Student: The target is a bacterial polyketide cyclase: MDAPADADPLYLIRLQREELFRHDVEFVWRWMSATDRFPTWWRWLREFESEGGGLVSGGMLRGLVVPPIPYRFRVGIHFDEVEPAQHITARLSGDLHGPADVSLVPHGTGTRLTIRWHVEMRKPSMRAAARYAKGLMVWGHDQVIDITVRRFHEVLDRAEHAALHDPSDRMG
The starting nanobody, numbered sequentially along its chain, is: QVQLQESGGGLVQAGGSLRLSCAASGSISNIKAFTWYRQAPGKQREWVATMIRSERTYYASSVEGRFTLSRDNAKNTVYLQMNSLKPEDTAVYYCNLLGPEDMYWGQGTQVTVSS

Computed backbone of the complex, before any changes:
Amino acid sequence: MDAPADADPLYLIRLQREELFRHDVEFVWRWMSATDRFPTWWRWLREFESEGGGLVSGGMLRGLVVPPIPYRFRVGIHFDEVEPAQHITARLSGDLHGPADVSLVPHGTGTRLTIRWHVEMRKPSMRAAARYAKGLMVWGHDQVIDITVRRFHEVLDRAEHAALHDPSDRMG
Amino acid sequence: QVQLQESGGGLVQAGGSLRLSCAASGSISNIKAFTWYRQAPGKQREWVATMIRSERTYYASSVEGRFTLSRDNAKNTVYLQMNSLKPEDTAVYYCNLLGPEDMYWGQGTQVTVSS
């Protein structure tokens, strides 16, 4: 997965994050692919649109991210290849631009999810901050992801509990 | 439910010093960062300084070398020591706390630096 070839390294963010879920791969995928339900639990996702079938090859997501940091950015995700419950190859666009990748593999009775992206900060305010405090920008990016992942764990736990007590409440 | 209270603002002559405090109260665990922002009349809010959980500090170029963050963990309080103050530092200073899932703002404290 190649970074933008001509981007100034100062404005590049590389992320690789591994997350372990206690839920099996199909359960994780079901909720991850339910993109139309993202606004119900992803609190800082605004003006969200899921197009072209959402999380499928050729699909798209767009939104305004207003995280719990006084900061906002607009991004789109274009899904190049989607192998259900296995692998996603995508490209980010807008205020963050570049390739992204997600893989899921069984891990015991649960799931190991790996996220990779290598993106350029395109928003002028992000680029300005990077000149003086790139370490803080990278740290802040990691925190937004950490908070999002924690919230997703809670969504899965809640969905599992509902399925055990009232299967008709699955997915909402 | 977290409440932030800033204090220590006031009027000071150019070249002088002030120490701002931001005290956090209420039930909060796993504080990720404390950040100071400022806003002068008619201007956009400007980032000033951040202390993250590891106590690593970051400063805007306009204040680096003049402002210093410190923390009293026993009191859940962060301080901004402002030295060599300039009229350009005149603003309302706001404390921001990043918790595990949300951020919180104080009400702000006025700093006025006369020339």

Tutor: All structures and binding outcomes here are computed, with no experiment behind them.

Student: What do the binder mutations Y58F and L98F do to binding?

Tutor: They weaken predicted binding sharply. Y58 in CDR2 rests on target G135 and L136, and L98 in CDR3 on target P68 and W139. The variant has no reliable pose, so lost hydroxyl and added bulk are both only suspects.

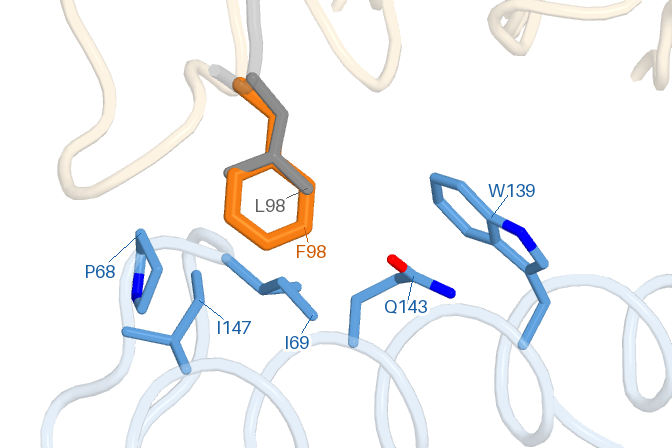
L98F near target P68, W139 and Q143, with the old side chain gray, the new one orange and target residues blue. The close-ups each come from a single predicted structure, whose polar contacts are dashed; some don't hold up in repeat predictions, and the text doesn't count them.

Student: Up, down or flat for I52T with P100G?

Tutor: Far down in the prediction, with no dependable pose. I52 in CDR2 lies against target W139, and the backbone of P100 in CDR3 hydrogen-bonds to target R150. Threonine may be too polar, or glycine too flexible.

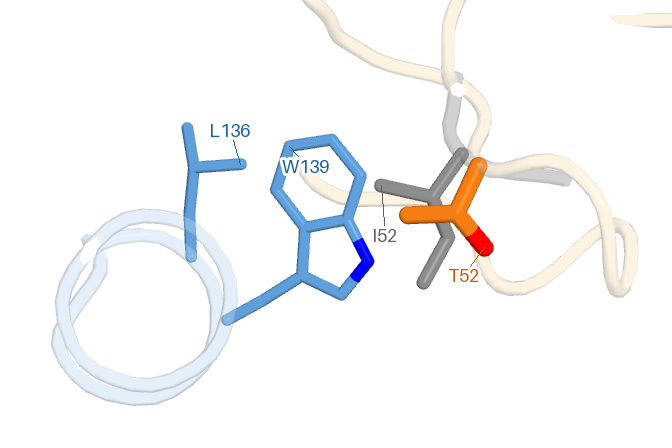
I52T beside target L136 and W139.

Student: Do T50H, Y58F and D102P improve binding?

Tutor: No, predicted binding is much worse, and placement is uncertain. T50 in CDR2 and Y58 share target L136, while D102 in CDR3 grazes target R43. Histidine could crowd that leucine, or proline distort the loop.

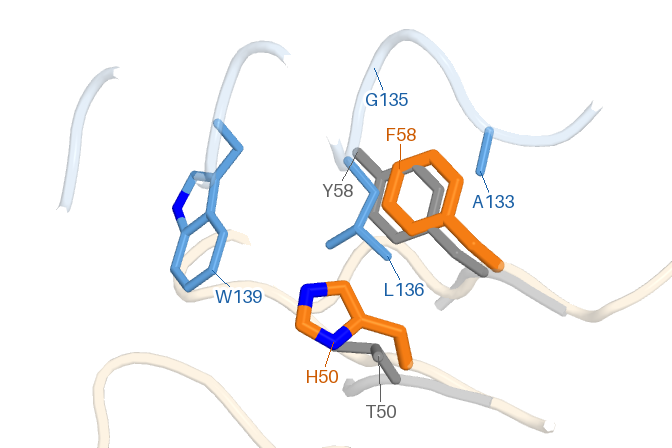
Y58F and T50H overlaid on the earlier pose, near target G135, L136 and W139.

Student: Do Y58T and P100D raise binding?

Tutor: They lower it in the model, leaving no trustworthy pose. Threonine removes the ring covering target G135 and L136, which may outweigh any attraction between aspartate and target R150.

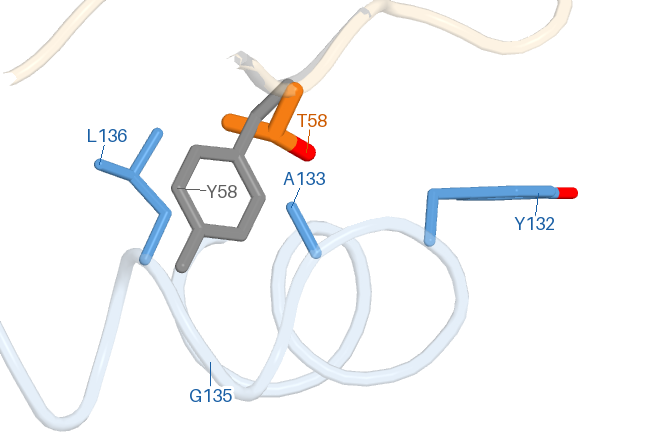
Y58T overlaid on the earlier pose, near target G135 and L136.

Student: What is your estimate for P100K, E101D and M103F, all in CDR3?

Tutor: They likely improve binding greatly, and this becomes the current lead. K100 keeps the backbone bond to target R150 and now leans against it. E101 sat near the like-charged target E154, whereas D101 forms a salt bridge with target R150 and a backbone hydrogen bond to target R43. M103 touched only target P68, but F103 also reaches W44 and I69. Binder W105 gains a hydrogen bond to the target's P68 backbone. Better charge pairing and broader nonpolar cover plausibly both help.

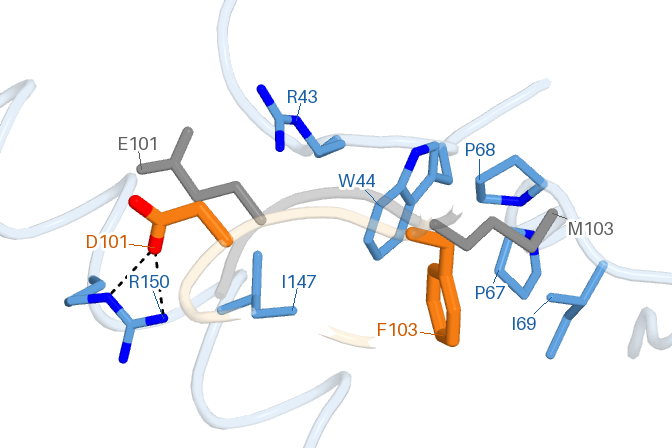
E101D and M103F among target R43, W44, P68, I69 and R150.

Student: Is T50P with F103P worth pursuing?

Tutor: No, it is predicted to bind far worse, with no settled pose. T50's contact with target L136 and F103's with target W44, P68 and I69 are both at stake. Proline also removes a backbone hydrogen-bond donor, perhaps disturbing the fold.

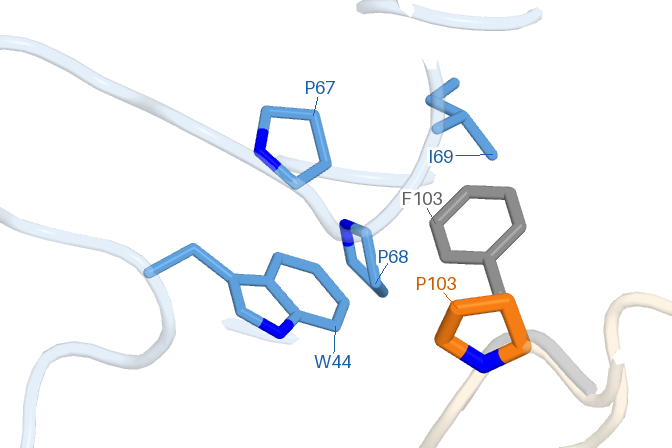
F103P overlaid on the earlier pose, by target W44, P68 and I69.

Student: What do L98F and D101E do?

Tutor: They greatly weaken computed binding. F98 adds target P68 and I147 to leucine's partners, W139 and Q143. E101 pairs with target R150 and R151, but loses the R43 bond and approaches E154. Binder K32 in CDR1 also loses its salt bridge to target D146. The extra contacts seem not to repay these losses.

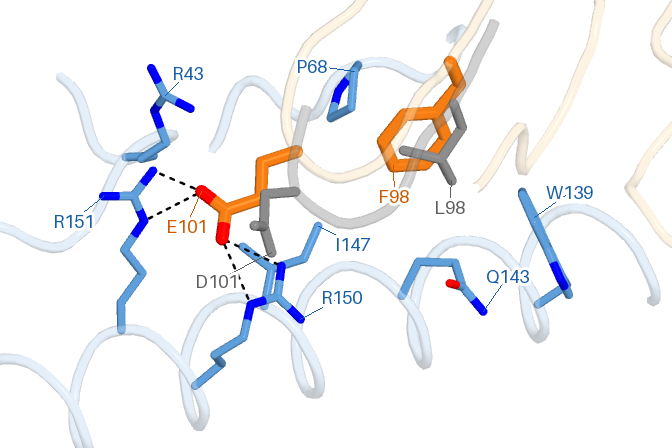
D101E and L98F near target R43, W139, R150 and R151.

Student: Which way does binding go with I52L and F103Q?

Tutor: Steeply down, by prediction, and the nanobody docks differently. L52 still meets target W139 and adds D142. Q103 leaves the target's W44, P68 and I69, only brushing A133. A polar amide probably suits that nonpolar patch poorly.

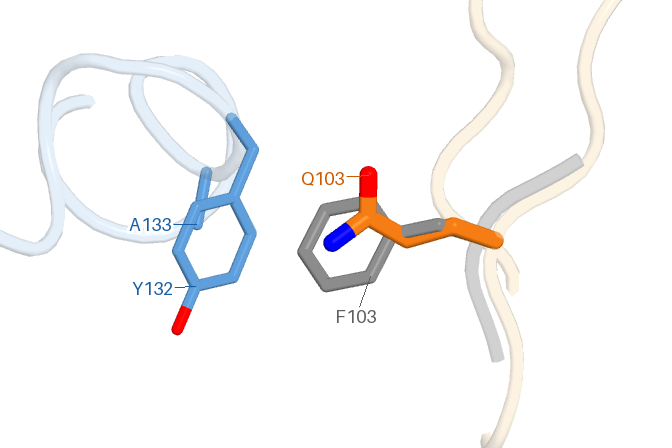
F103Q near target Y132 and A133, with the old binder overlaid on the new pose.

Student: Do N96L and L98W in CDR3 improve binding?

Tutor: No, modelled binding is much worse. N96 skims target P68 and I69, while L96 sits against I69. W98 keeps target W139 and Q143 and adds G140. However, the binder's framework Y37 loses target I69, and its Y58 loses target G135, so the added bulk may shift neighbouring contacts.

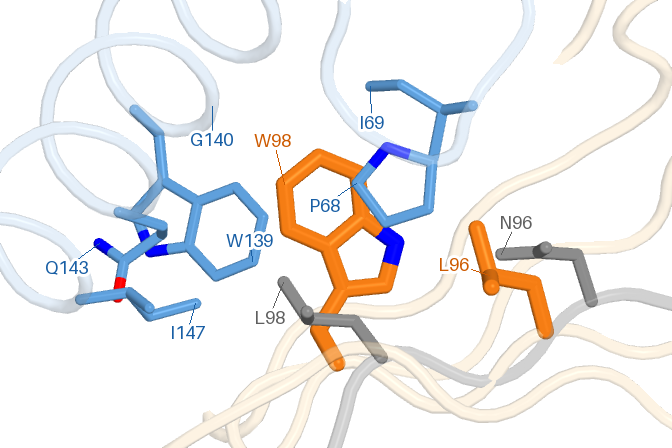
L98W and N96L near target I69, W139, G140 and Q143.

Student: Do S54D and Y58W in CDR2 raise binding?

Tutor: They do in the prediction, and both enter the current lead. Position 54 has no lasting target contact before or after. W58 keeps target G135 and L136 and extends to A133. Its broader ring plausibly covers this helix better, though the mutations are never separated.

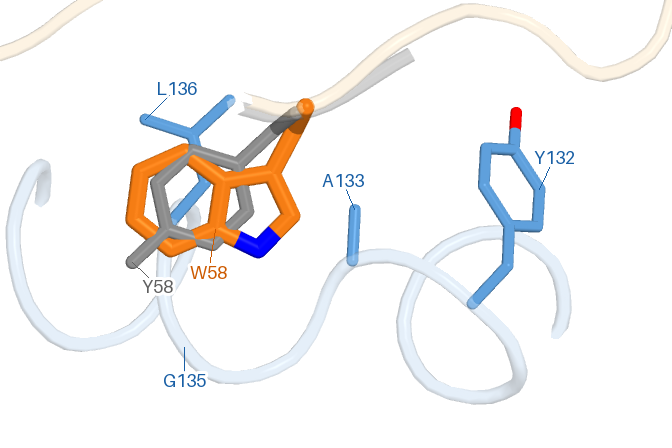
Y58W against target A133, G135 and L136.

Student: How would you rate W58G, L98F and K100Y?

Tutor: They likely impair binding severely, and no convincing pose emerges. Glycine removes the ring over target A133, G135 and L136. The other mutations put rings where leucine meets target W139 and lysine meets target R150, so blame cannot be divided.

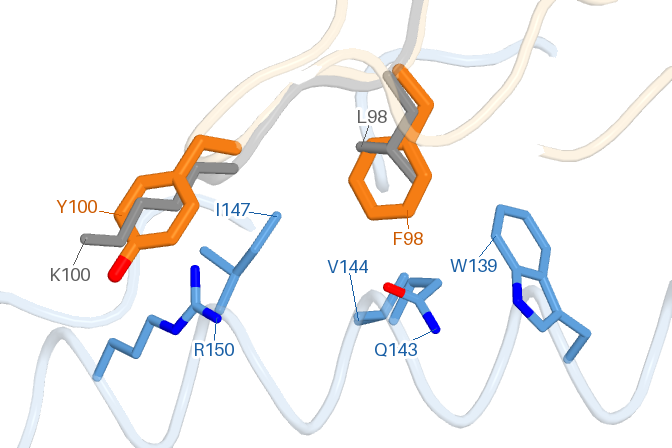
L98F and K100Y near target W139, Q143 and R150.

Student: Is T50W with F103M promising?

Tutor: No, expected binding is far worse, with no firm placement. Tryptophan may not fit where T50 meets target L136, and methionine gives up the flat ring against target W44, P67, P68 and I69.

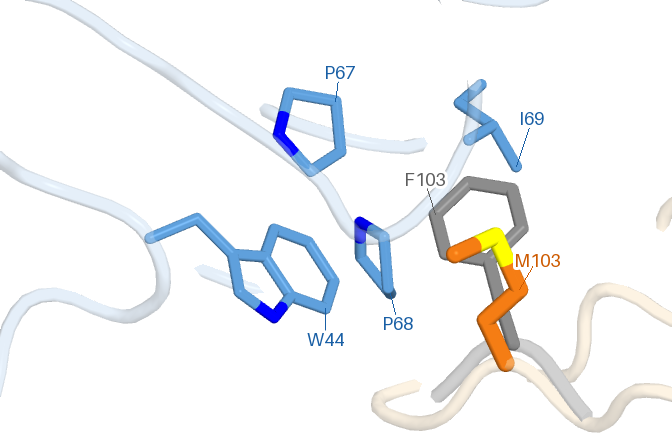
F103M overlaid on the earlier pose, by target W44, P67, P68 and I69.

Student: What about L98V and D102T?

Tutor: They weaken predicted binding heavily, leaving the pose unresolved. Valine may fall short of target W139 and Q143. In the current lead, D102 forms a salt bridge with target R43, which neutral threonine cannot make.

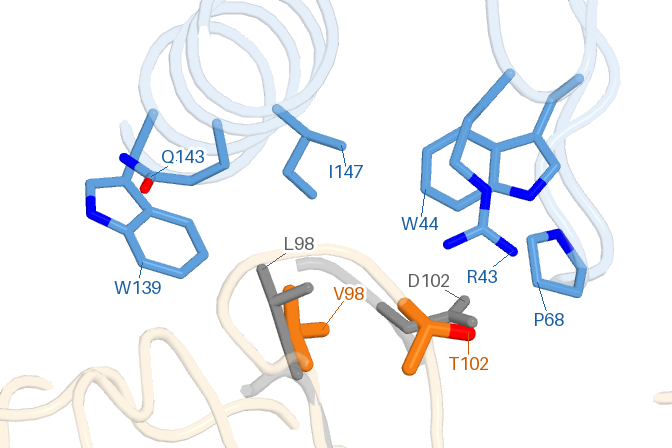
L98V and D102T overlaid on the earlier pose, near target R43, W139 and Q143.

Student: Up, down or flat for I52N with D101E?

Tutor: Down, as modelled. N52 still touches target W139, but with a polar group. E101 rests on target R150 without the salt bridge, loses the R43 bond and nears E154. Either could account for the decline.

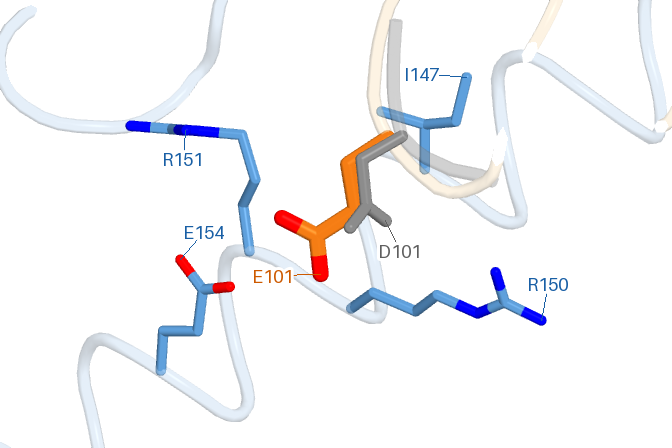
D101E near target R150, R151 and E154.

Student: Do K100G, D101E and F103S improve binding?

Tutor: No, they make predicted binding worse. G100 loses target R150 and only grazes I147. E101 forms salt bridges with target R43, R150 and R151, but S103 keeps only P68 of the ring's partners. Binder K32 loses its bridge to target D146, and binder W105 its bond to target P68.

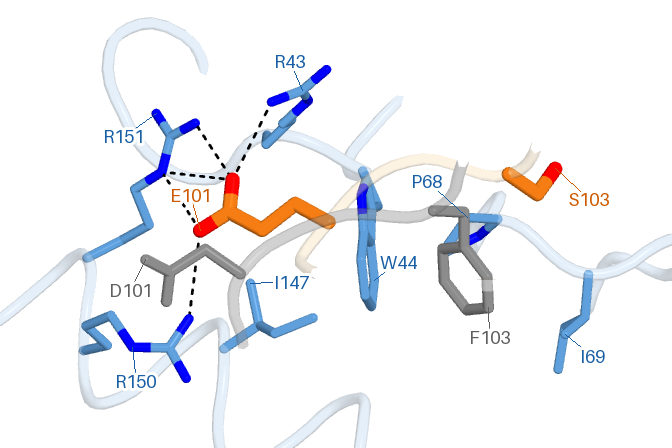
D101E and F103S near target R43, P68, R150 and R151.

Student: Do K100G and D101E alone raise binding?

Tutor: They don't; computed binding falls a long way. G100 again loses target R150, and E101 trades its bonds to target R43 and R150 for R151, close to E154. Binder F103 loses target W44, and the K32 bridge goes again. The version with S103 suffers less, so phenylalanine's value seems to depend on the surrounding loop.

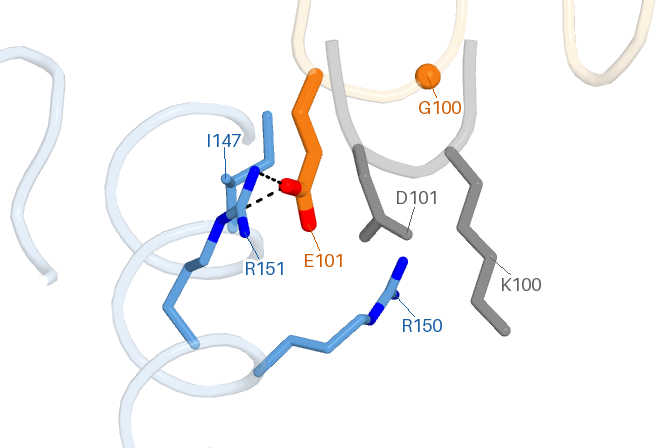
D101E and K100G near target I147, R150 and R151.

Student: What do you expect from T50Y and F103L?

Tutor: They likely impair binding badly, with no credible pose. Tyrosine may crowd target L136, where threonine fits, and leucine may cover the target's W44 and P67 to I69 less well than a ring.

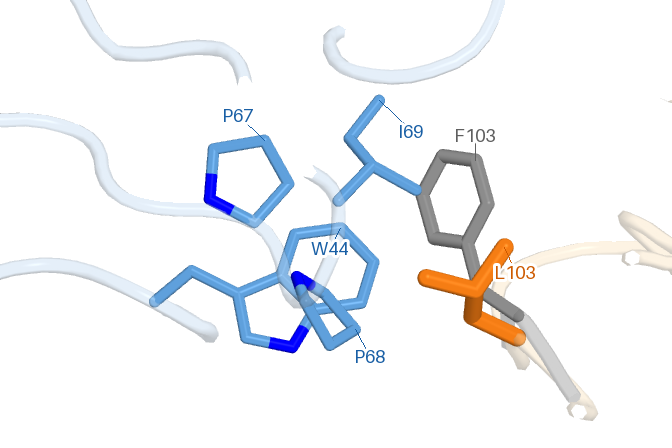
F103L overlaid on the earlier pose, by target W44, P67, P68 and I69.

Student: Which design is best overall?

Tutor: The one from round ten, carrying S54D, Y58W, P100K, E101D and M103F. Its interface is confidently modelled, and it is predicted to bind far better than the start: QVQLQESGGGLVQAGGSLRLSCAASGSISNIKAFTWYRQAPGKQREWVATMIRDERTWYASSVEGRFTLSRDNAKNTVYLQMNSLKPEDTAVYYCNLLGKDDFYWGQGTQVTVSS

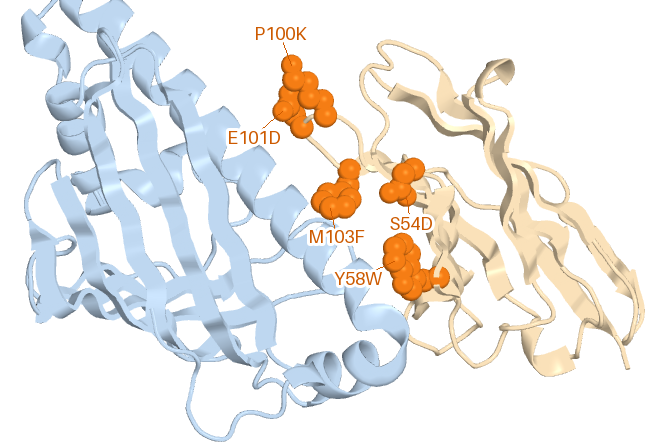
The final complex, with the target pale blue, the binder pale orange and side chains that differ from the start as orange spheres.

Student: What does this target want from a binder?

Tutor: The predictions favor nonpolar cover beside well-placed charges. On the target's helical face, they favor a broad ring at binder position 58, a compact T50 against target L136, and medium aliphatic side chains, I52 and L98, against target W139. The target's loop patch of W44 and P67 to P70 takes the binder's aromatic F103, W105 and Y37. Binder D101 and D102 pair with target R150 and R43, binder K100 lies along R150, and binder K32 pairs with target D146.

Variants with bulky residues or proline at binder position 50, a different size at 98, little side chain at 58 or glutamate restored at 101 all fare worse in the predictions. Since these mutations come in combinations, they are cautions rather than rules for single positions.